# Side-chain replacements in a nanobody modelled against a DUF960 protein

The starting design is a 118-residue nanobody (VHH) that sits with its CDR2 and neighbouring framework against a DUF960 domain-containing protein from Lactobacillaceae. Every structure and every effect on binding described here is computed, and none is measured. Residues are numbered sequentially along each chain, without an antibody numbering scheme.

Target sequence: MFQATDKRFATIAVASQLPDALIDALWLIIDHDLQGVFPLKNLLQFSIAANDQNNVQISFDSETTGDQIAIDTQAAYHTSYPETVLAYDDGHSQTILLPSDVDQD

Starting design: QVQLQESGGGLVQPGGSLRLSCAASGSISSSDDVGWYRQVPGKERELVATILSGGLLLFADSARGRFTISRGNAKNTVYLQMNNLKPEDTAVYYCWSLRRSPGYEETWGQGTQVTVSS

Folding the sequences together gives this model.
């Protein structure tokens, strides 16, 4: 799951709400902090929040182990950023998306 | 082809400081990601600090406020300043770089041991 050699995309909703650098950070976290460390499901859930310096913190809670990975950035937090961001691997391509993207039919 | 060599590890008391250096044998572009990962025996490597292409810094939450990452002026050196070291910082520290173009190229150093013990 989530092999770095697969095709990678972001939805329009993600691209309009998150800077490219934070999208790049999500992929790096998947490749080097999650891959091989946790059993990964097809759908991953990340939290975007402000840390105590008002910079973006990206976190992932493993439901299988109960452990948390938290990565701090030096990107200023904006209240317009989504609180929850998902990554989905359908076996052929991988997409960063919002919960609202999943609810679309 | 880039090769990475770490230095600066060693034994330090809790609360102490160390500065790790990573020398690259080839040029590291400003468009490359560079950083430091660490590994405790029996566990997978984990991020400590990285500098992404474009200059965005990432830190493990456990390292934030205590560790600083920088590149040397010559672009072939990456530093990790570690302050207020704790026993849980004991690990092998690896320098790392990623060049996404041309072709995906990931490079790891051989590692330097950091031991925090009284």
């Amino acid at each position: 799951m989530f092999q770095a050699t697969d095709k990678r995309f972001a939805t329009i909703a993600v691209a309009s709400q998150l800077p490219d650098a934070l999208i790049d950070a999500l992929w790096l976290i998947i490749d080097h902090d999650l891959q091989g460390v946790f059993p990964l499901k097809n759908l991953l859930q990340f939290s975007i929040a402000a840390n105590d310096q008002n910079n973006v913190q990206i976190s992932f809670d493993s439901e299988t182990t109960g452990d948390q990975i938290a990565i701090d950035t030096q990107a200023a937090y904006h209240t317009s950023y989504p609180e929850t961001v998902l990554a989905y691997d359908d076996g052929h391509s991988q997409t960063i998306l919002l919960p609202s993207d999943v609810d679309q039919d | 082809q880039v090769q990475l060599q770490e230095s600066g590890g060693g034994l330090v008391q809790p609360g102490g400081s160390l500065r790790l250096s990573c020398a690259a044998s080839g040029s590291i572009s400003s468009s490359d990601d560079v950083g430091w990962y660490r590994q405790v025996p029996g566990k997978e490597r984990e991020l400590v600090a990285t500098i992404l292409s474009g200059g965005l810094l990432l830190f493990a939450d456990s390292a934030r406020g205590r560790f600083t990452i920088s590149r040397g002026n010559a672009k072939n050196t990456v530093y990790l300043q570690m302050n207020n070291l704790k026993p849980e910082d004991t690990a092998v520290y690896y320098c790392w770089s990623l060049r996404r173009s041309p072709g995906y190229e990931e490079t790891w150093g051989q590692g330097t041991q950091v031991t925090v013990s009284s």

The binder's CDR2 spans a helical face and a strand of the target. Binder L52, L56 and L58 rest against target A21, A25, T73 and A75, while the backbones of binder L57 and F59 hydrogen-bond to those of target Q74 and D72. In the framework, binder D61 bonds to target Q57 and A70, and binder R64 forms salt bridges with target D52 and D72.

Along the helical face, binder W96 lies on target L28, binder Y37 and E106 meet target H32, and the backbone of binder L47 bonds to target D33. Binder E44 touches the target loop at G36 and V37. Each step below makes replacements in the binder and is compared with the parent, meaning the best design up to that point.

## CDR3 and the centre of CDR2

Step 1 introduces R99Q in CDR3, and predicted affinity is much lower. Binder R99 has no persistent contact with the target, yet the glutamine variant cannot be placed with confidence. The contacts do not explain this result, although the arginine may matter indirectly through loop shape or charge.

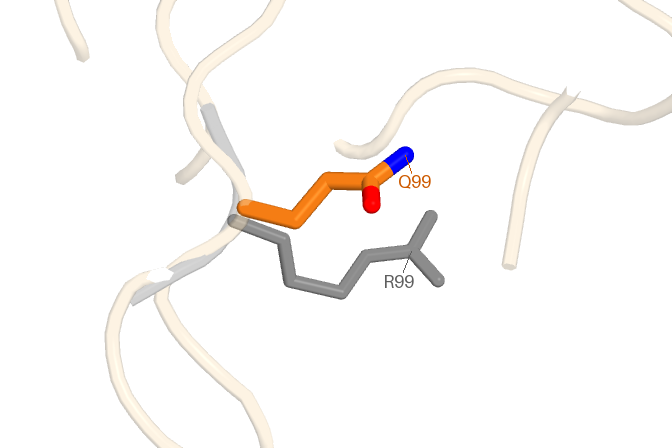
R99Q overlaid on the parent's pose, with the old side chain gray and the new one orange; target residues, blue in these close-ups, are too distant to appear here. Dashes in these pictures mark polar contacts in a single prediction; the text counts only contacts that most of the models share.

The CDR2 replacement L58Q, in step 2, is strongly disfavored by the calculation. The parent's leucine lies against target A25 and T73, between helix and strand, and no reliable pose emerges with glutamine. A polar amide probably suits this site poorly, since it would be shielded from water among largely nonpolar groups.

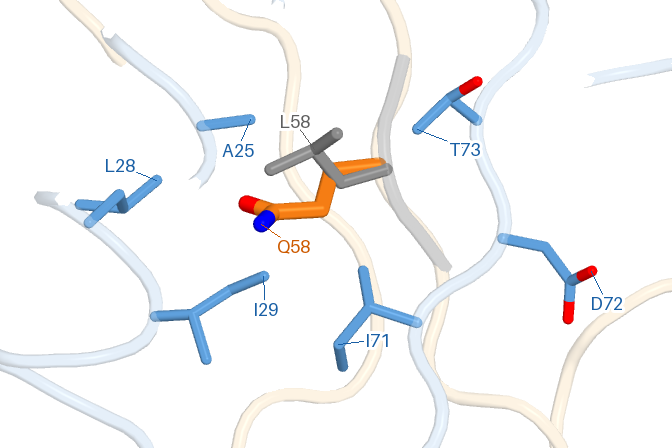
L58Q overlaid on the parent's pose, with target A25, L28, I29, I71, D72 and T73.

Step 3 tries L58Y at the same position and scores far below the parent. Again the model finds no dependable arrangement of the complex. Tyrosine offers plenty of nonpolar surface, but its long, rigid ring may not fit where leucine meets target A25 and T73. The parent is still the starting design.

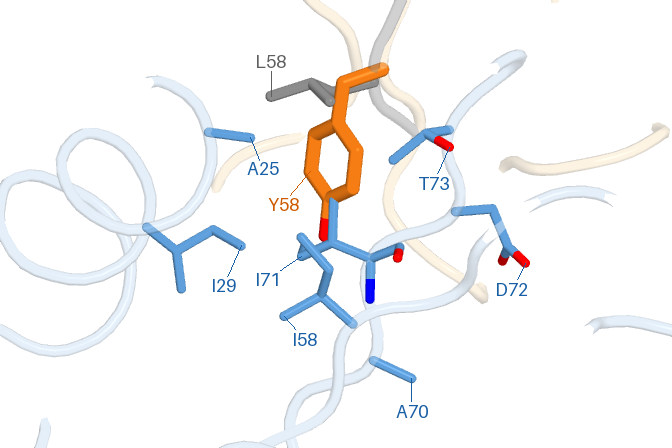
L58Y overlaid on the parent's pose, with target A25, I29, I58, A70, I71, D72 and T73.

With L57E in step 4, also in CDR2, predicted affinity is higher. Glutamate keeps both the backbone hydrogen bond and the packing that leucine has with target Q74, so no new contact accounts for the gain. One possibility is that this side chain is partly exposed, where a charged group is more comfortable than a hydrophobic one. L57E is carried forward.

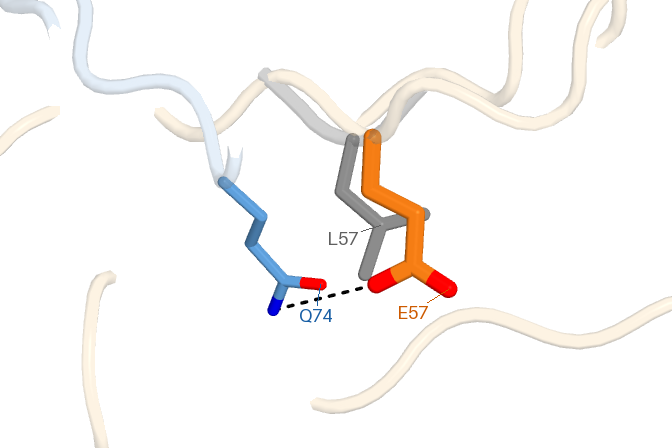
L57E beside target Q74.

## The helical face around target D24, A25 and L28

Step 5, L52Y, scores far below the new parent. Binder L52 in CDR2 sits on target A25 and L28, whereas the tyrosine variant has no trustworthy pose. A small residue such as A25 lets the binder approach the helix closely, and an aromatic ring may need more room than that approach leaves.

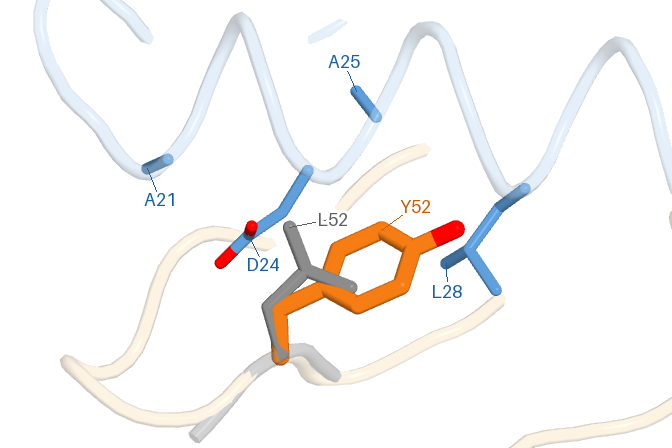
L52Y overlaid on the parent's pose, with target A21, D24, A25 and L28.

Step 6 combines D33W/E57R, a pair the calculation strongly disfavors. In the parent, binder D33 in CDR1 only grazes target L28, and binder E57 holds the backbone bond to target Q74. The variant is not placed reliably. The tryptophan could crowd the helix, and the arginine reverses the charge introduced in step 4, but their effects cannot be separated.

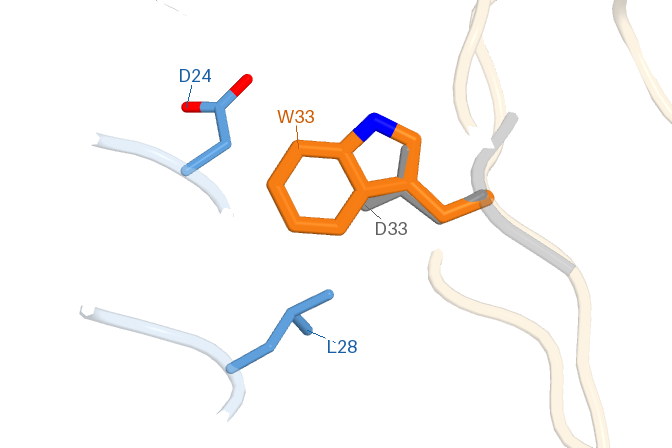
D33W overlaid on the parent's pose, with target D24 and L28.

For R100K, the CDR3 replacement in step 7, predicted affinity is higher. In the parent, binder R100 lies against target D24 and hydrogen-bonds to its backbone, while the lysine makes no lasting contact. The improvement therefore accompanies a loss of direct interactions, and the contacts leave it unexplained. The positive charge is retained in a slimmer side chain, and R100K joins L57E in the parent.

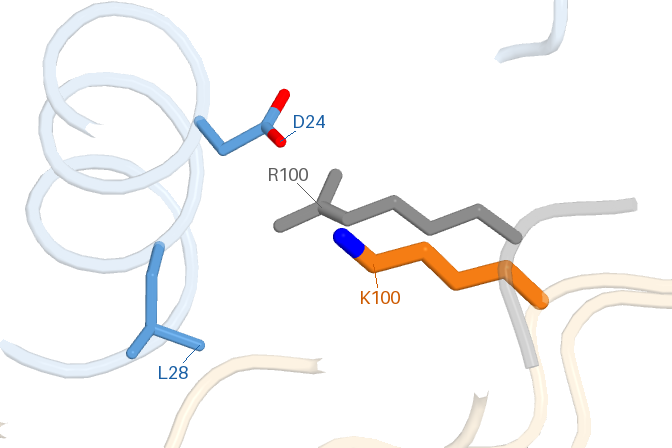
R100K with target D24 and L28.

## The CDR2 strand and its surroundings

In step 8, L58M scores below the parent. Methionine keeps the contacts that leucine now makes with target A25, I71 and T73 and also reaches target L28, and binder K100 gains a salt bridge to target D24. However, binder T50 loses its contact with target L28, and binder D61 loses its hydrogen bond to target Q57. The longer, unbranched chain seems to be accommodated at the expense of other parts of the interface, so leucine stays.

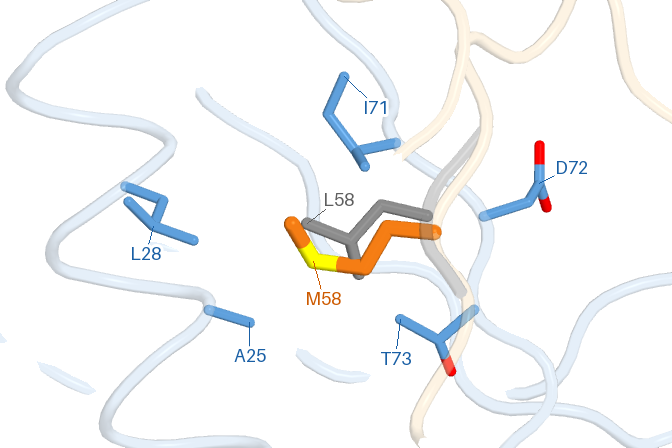
L58M with target A25, L28, I71, D72 and T73.

Step 9 pairs F59Y/Y104V, in CDR2 and CDR3 respectively, and predicted affinity is much lower. Binder Y59 preserves the backbone bond to target D72, but V104 gives up the tyrosine's contact with target A4. In the framework, binder D61 loses its hydrogen bond to target Q57 and its packing on target A70, and binder R64 leaves target N51. This suggests a loosening along the target's strands, which cannot be assigned to either replacement alone.

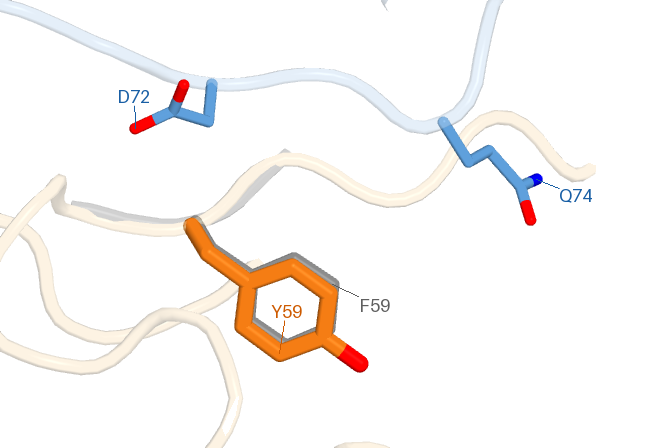
F59Y with target D72 and Q74.

T50M, made in CDR2 in step 10, is strongly disfavored by the calculation. The parent's threonine touches target L28, and with methionine the complex has no well-defined pose. A nonpolar side chain is chemically a reasonable partner for leucine, so the difficulty may be a lack of space among the neighbouring residues of this parent.

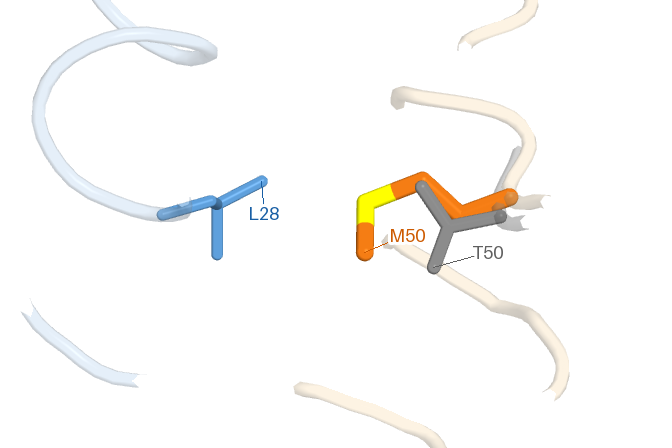
T50M beside target L28.

Step 11 makes L98T in CDR3, and predicted affinity is lower. Neither leucine nor threonine keeps a stable contact with the target, but binder T50 no longer touches target L28 in the variant. The leucine may support nearby binder residues in a way that the smaller, more polar threonine cannot.

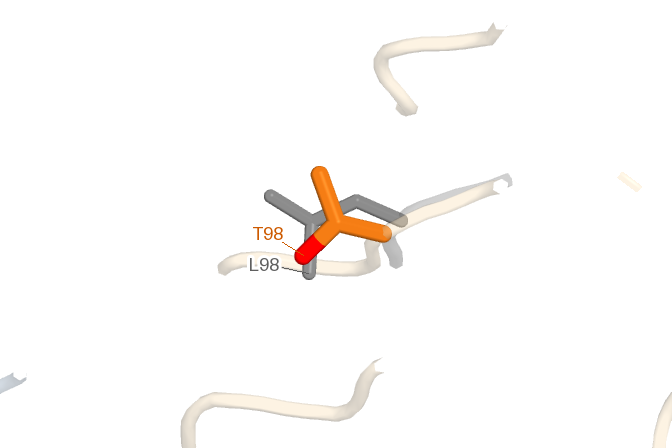
L98T, with no target residue near enough to be drawn.

The double replacement E57Y/F59V in step 12 scores far below the parent. Binder E57 and F59 hydrogen-bond through their backbones to target Q74 and D72, and the variant yields no credible pose. Although backbone bonds do not require a particular side chain, side chains help to position the strand that makes them. Losing the carboxylate, losing the phenyl ring or adding the tyrosine could each contribute.

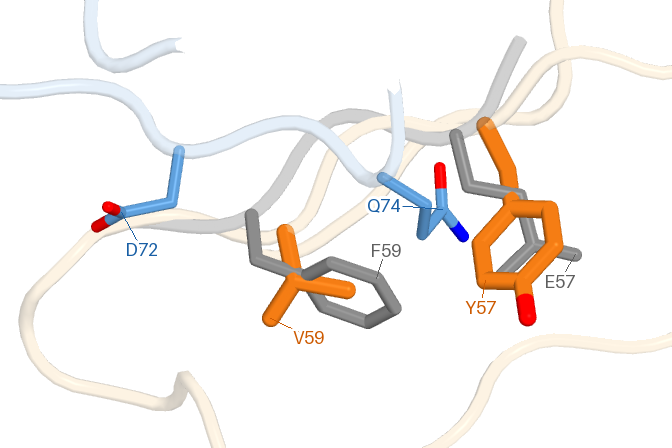
E57Y/F59V overlaid on the parent's pose, with target D72 and Q74.

With L58H in step 13, predicted affinity is much lower. Leucine's fit against target A25, I71 and T73 gives way to a complex that cannot be modelled with confidence. Histidine is both polar and flat. Together with the glutamine, tyrosine and methionine variants, it suggests that this site selects for the branched shape of leucine as well as its hydrophobicity.

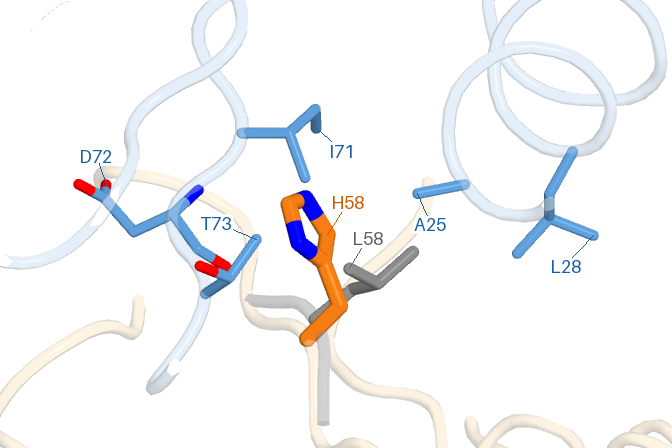
L58H overlaid on the parent's pose, with target A25, L28, I71, D72 and T73.

Step 14 brings together L52F/E57Q, and the calculation strongly disfavors the combination. In this parent, binder L52 rests on target D24 and A25 and binder E57 on target Q74, but the variant's placement is uncertain. The outcome resembles that of L52Y and is consistent with a ring being too bulky at position 52. Removal of the charge at position 57 may also play a part. The parent remains the L57E/R100K design.

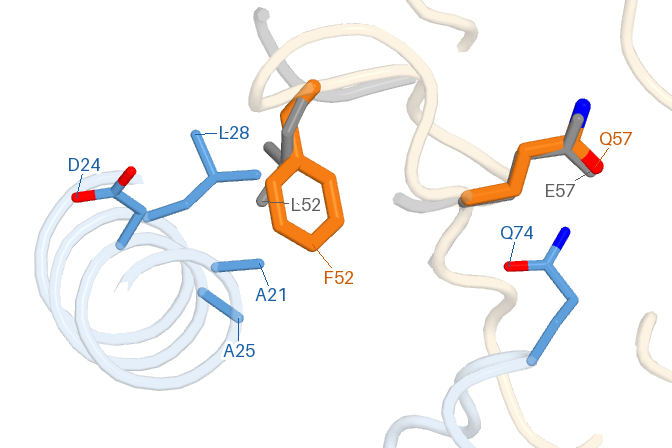
L52F/E57Q overlaid on the parent's pose, with target A21, D24, A25, L28 and Q74.

## The patch at target L28 and H32

Step 15 combines T50M/W96I, and the pair scores above the parent. Binder M50 lies on target L28, as the threonine does. In CDR3, binder W96 covers target L28 and H32, whereas the smaller I96 only brushes H32. Binder L98 now meets target H32, and binder Y37 gains both packing and a hydrogen bond with target D33.

T50M alone is strongly disfavored in step 10, on the same parent, so its effect depends on position 96. A plausible reading is that removing the bulky indole makes room for methionine and lets neighbouring residues settle against the helix. W96I is not tested alone, so it is unknown whether methionine adds to the gain or is merely tolerated. Both replacements are carried forward.

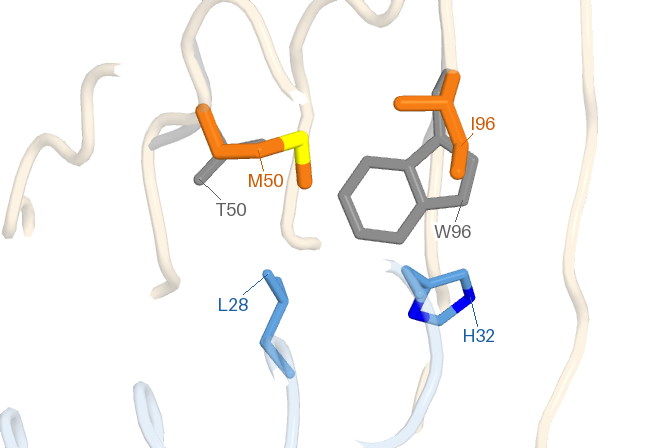
T50M/W96I with target L28 and H32.

Step 16 repeats L98T on this new parent, and predicted affinity is again lower. Binder L98 now touches both target L28 and H32, while threonine reaches only H32. Binder I96 makes firmer contact with target H32, but binder D61 loses its packing on target A70. Leucine is thus preferred in both backgrounds, probably because its larger nonpolar side chain better fills this part of the structure, and it is retained.

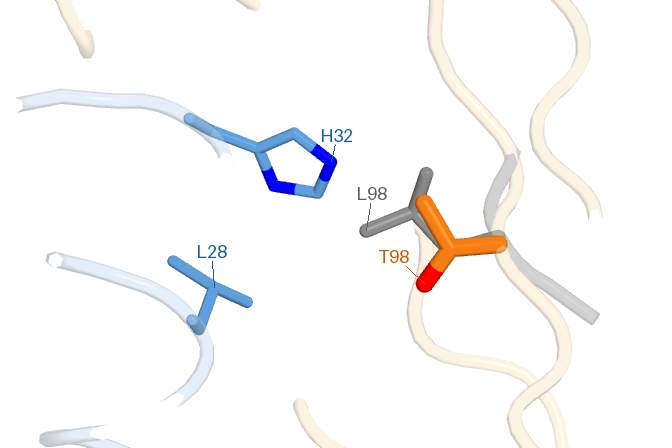
L98T with target L28 and H32.

## The complex as a whole

The best design is that of step 15, carrying T50M/L57E/W96I/R100K. It scores far above the starting design, although its interface is predicted with only moderate confidence and real binding is untested.

Final design: QVQLQESGGGLVQPGGSLRLSCAASGSISSSDDVGWYRQVPGKERELVAMILSGGLELFADSARGRFTISRGNAKNTVYLQMNNLKPEDTAVYYCISLRKSPGYEETWGQGTQVTVSS

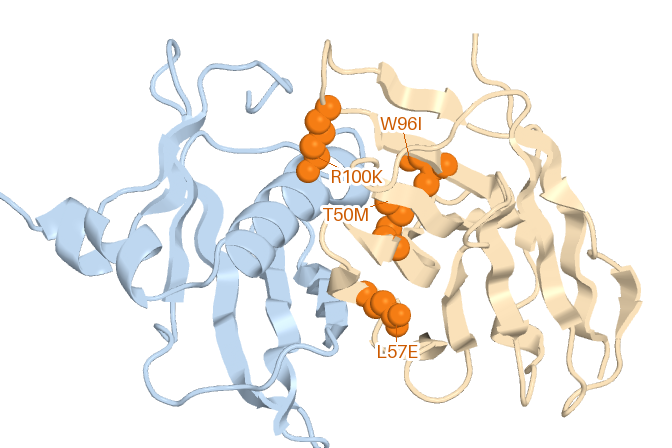
The whole final complex, with the target pale blue, the binder pale orange and the side chains that differ from the start as orange spheres.

On the target's helical face, the predictions favor aliphatic side chains of closely matched size. Binder L58 against target A25, I71 and T73 is preferred to every alternative tried, and binder L52 against target D24 and A25 outperforms both variants that put a ring there. Target L28 is covered by binder M50 and L98, with the methionine favored only alongside the smaller I96. Target H32 and D33 take polar partners, with hydrogen bonds from binder Y104 and E106 to the former and from binder Y37 and the L47 backbone to the latter.

Along the target's strands, the favored designs keep backbone bonds from binder E57, F59 and D61 to target Q74, D72 and A70, together with salt bridges from binder R64 to target D52 and D72. Glutamate is preferred to leucine at binder position 57. In CDR3, the calculation favors arginine over glutamine at 99 and lysine over arginine at 100, for reasons the contacts do not reveal. The predictions argue against polar or aromatic residues at 58, rings at 52, threonine at 98, methionine at 50 while W96 remains, and changes that loosen the hold of binder D61 on the target.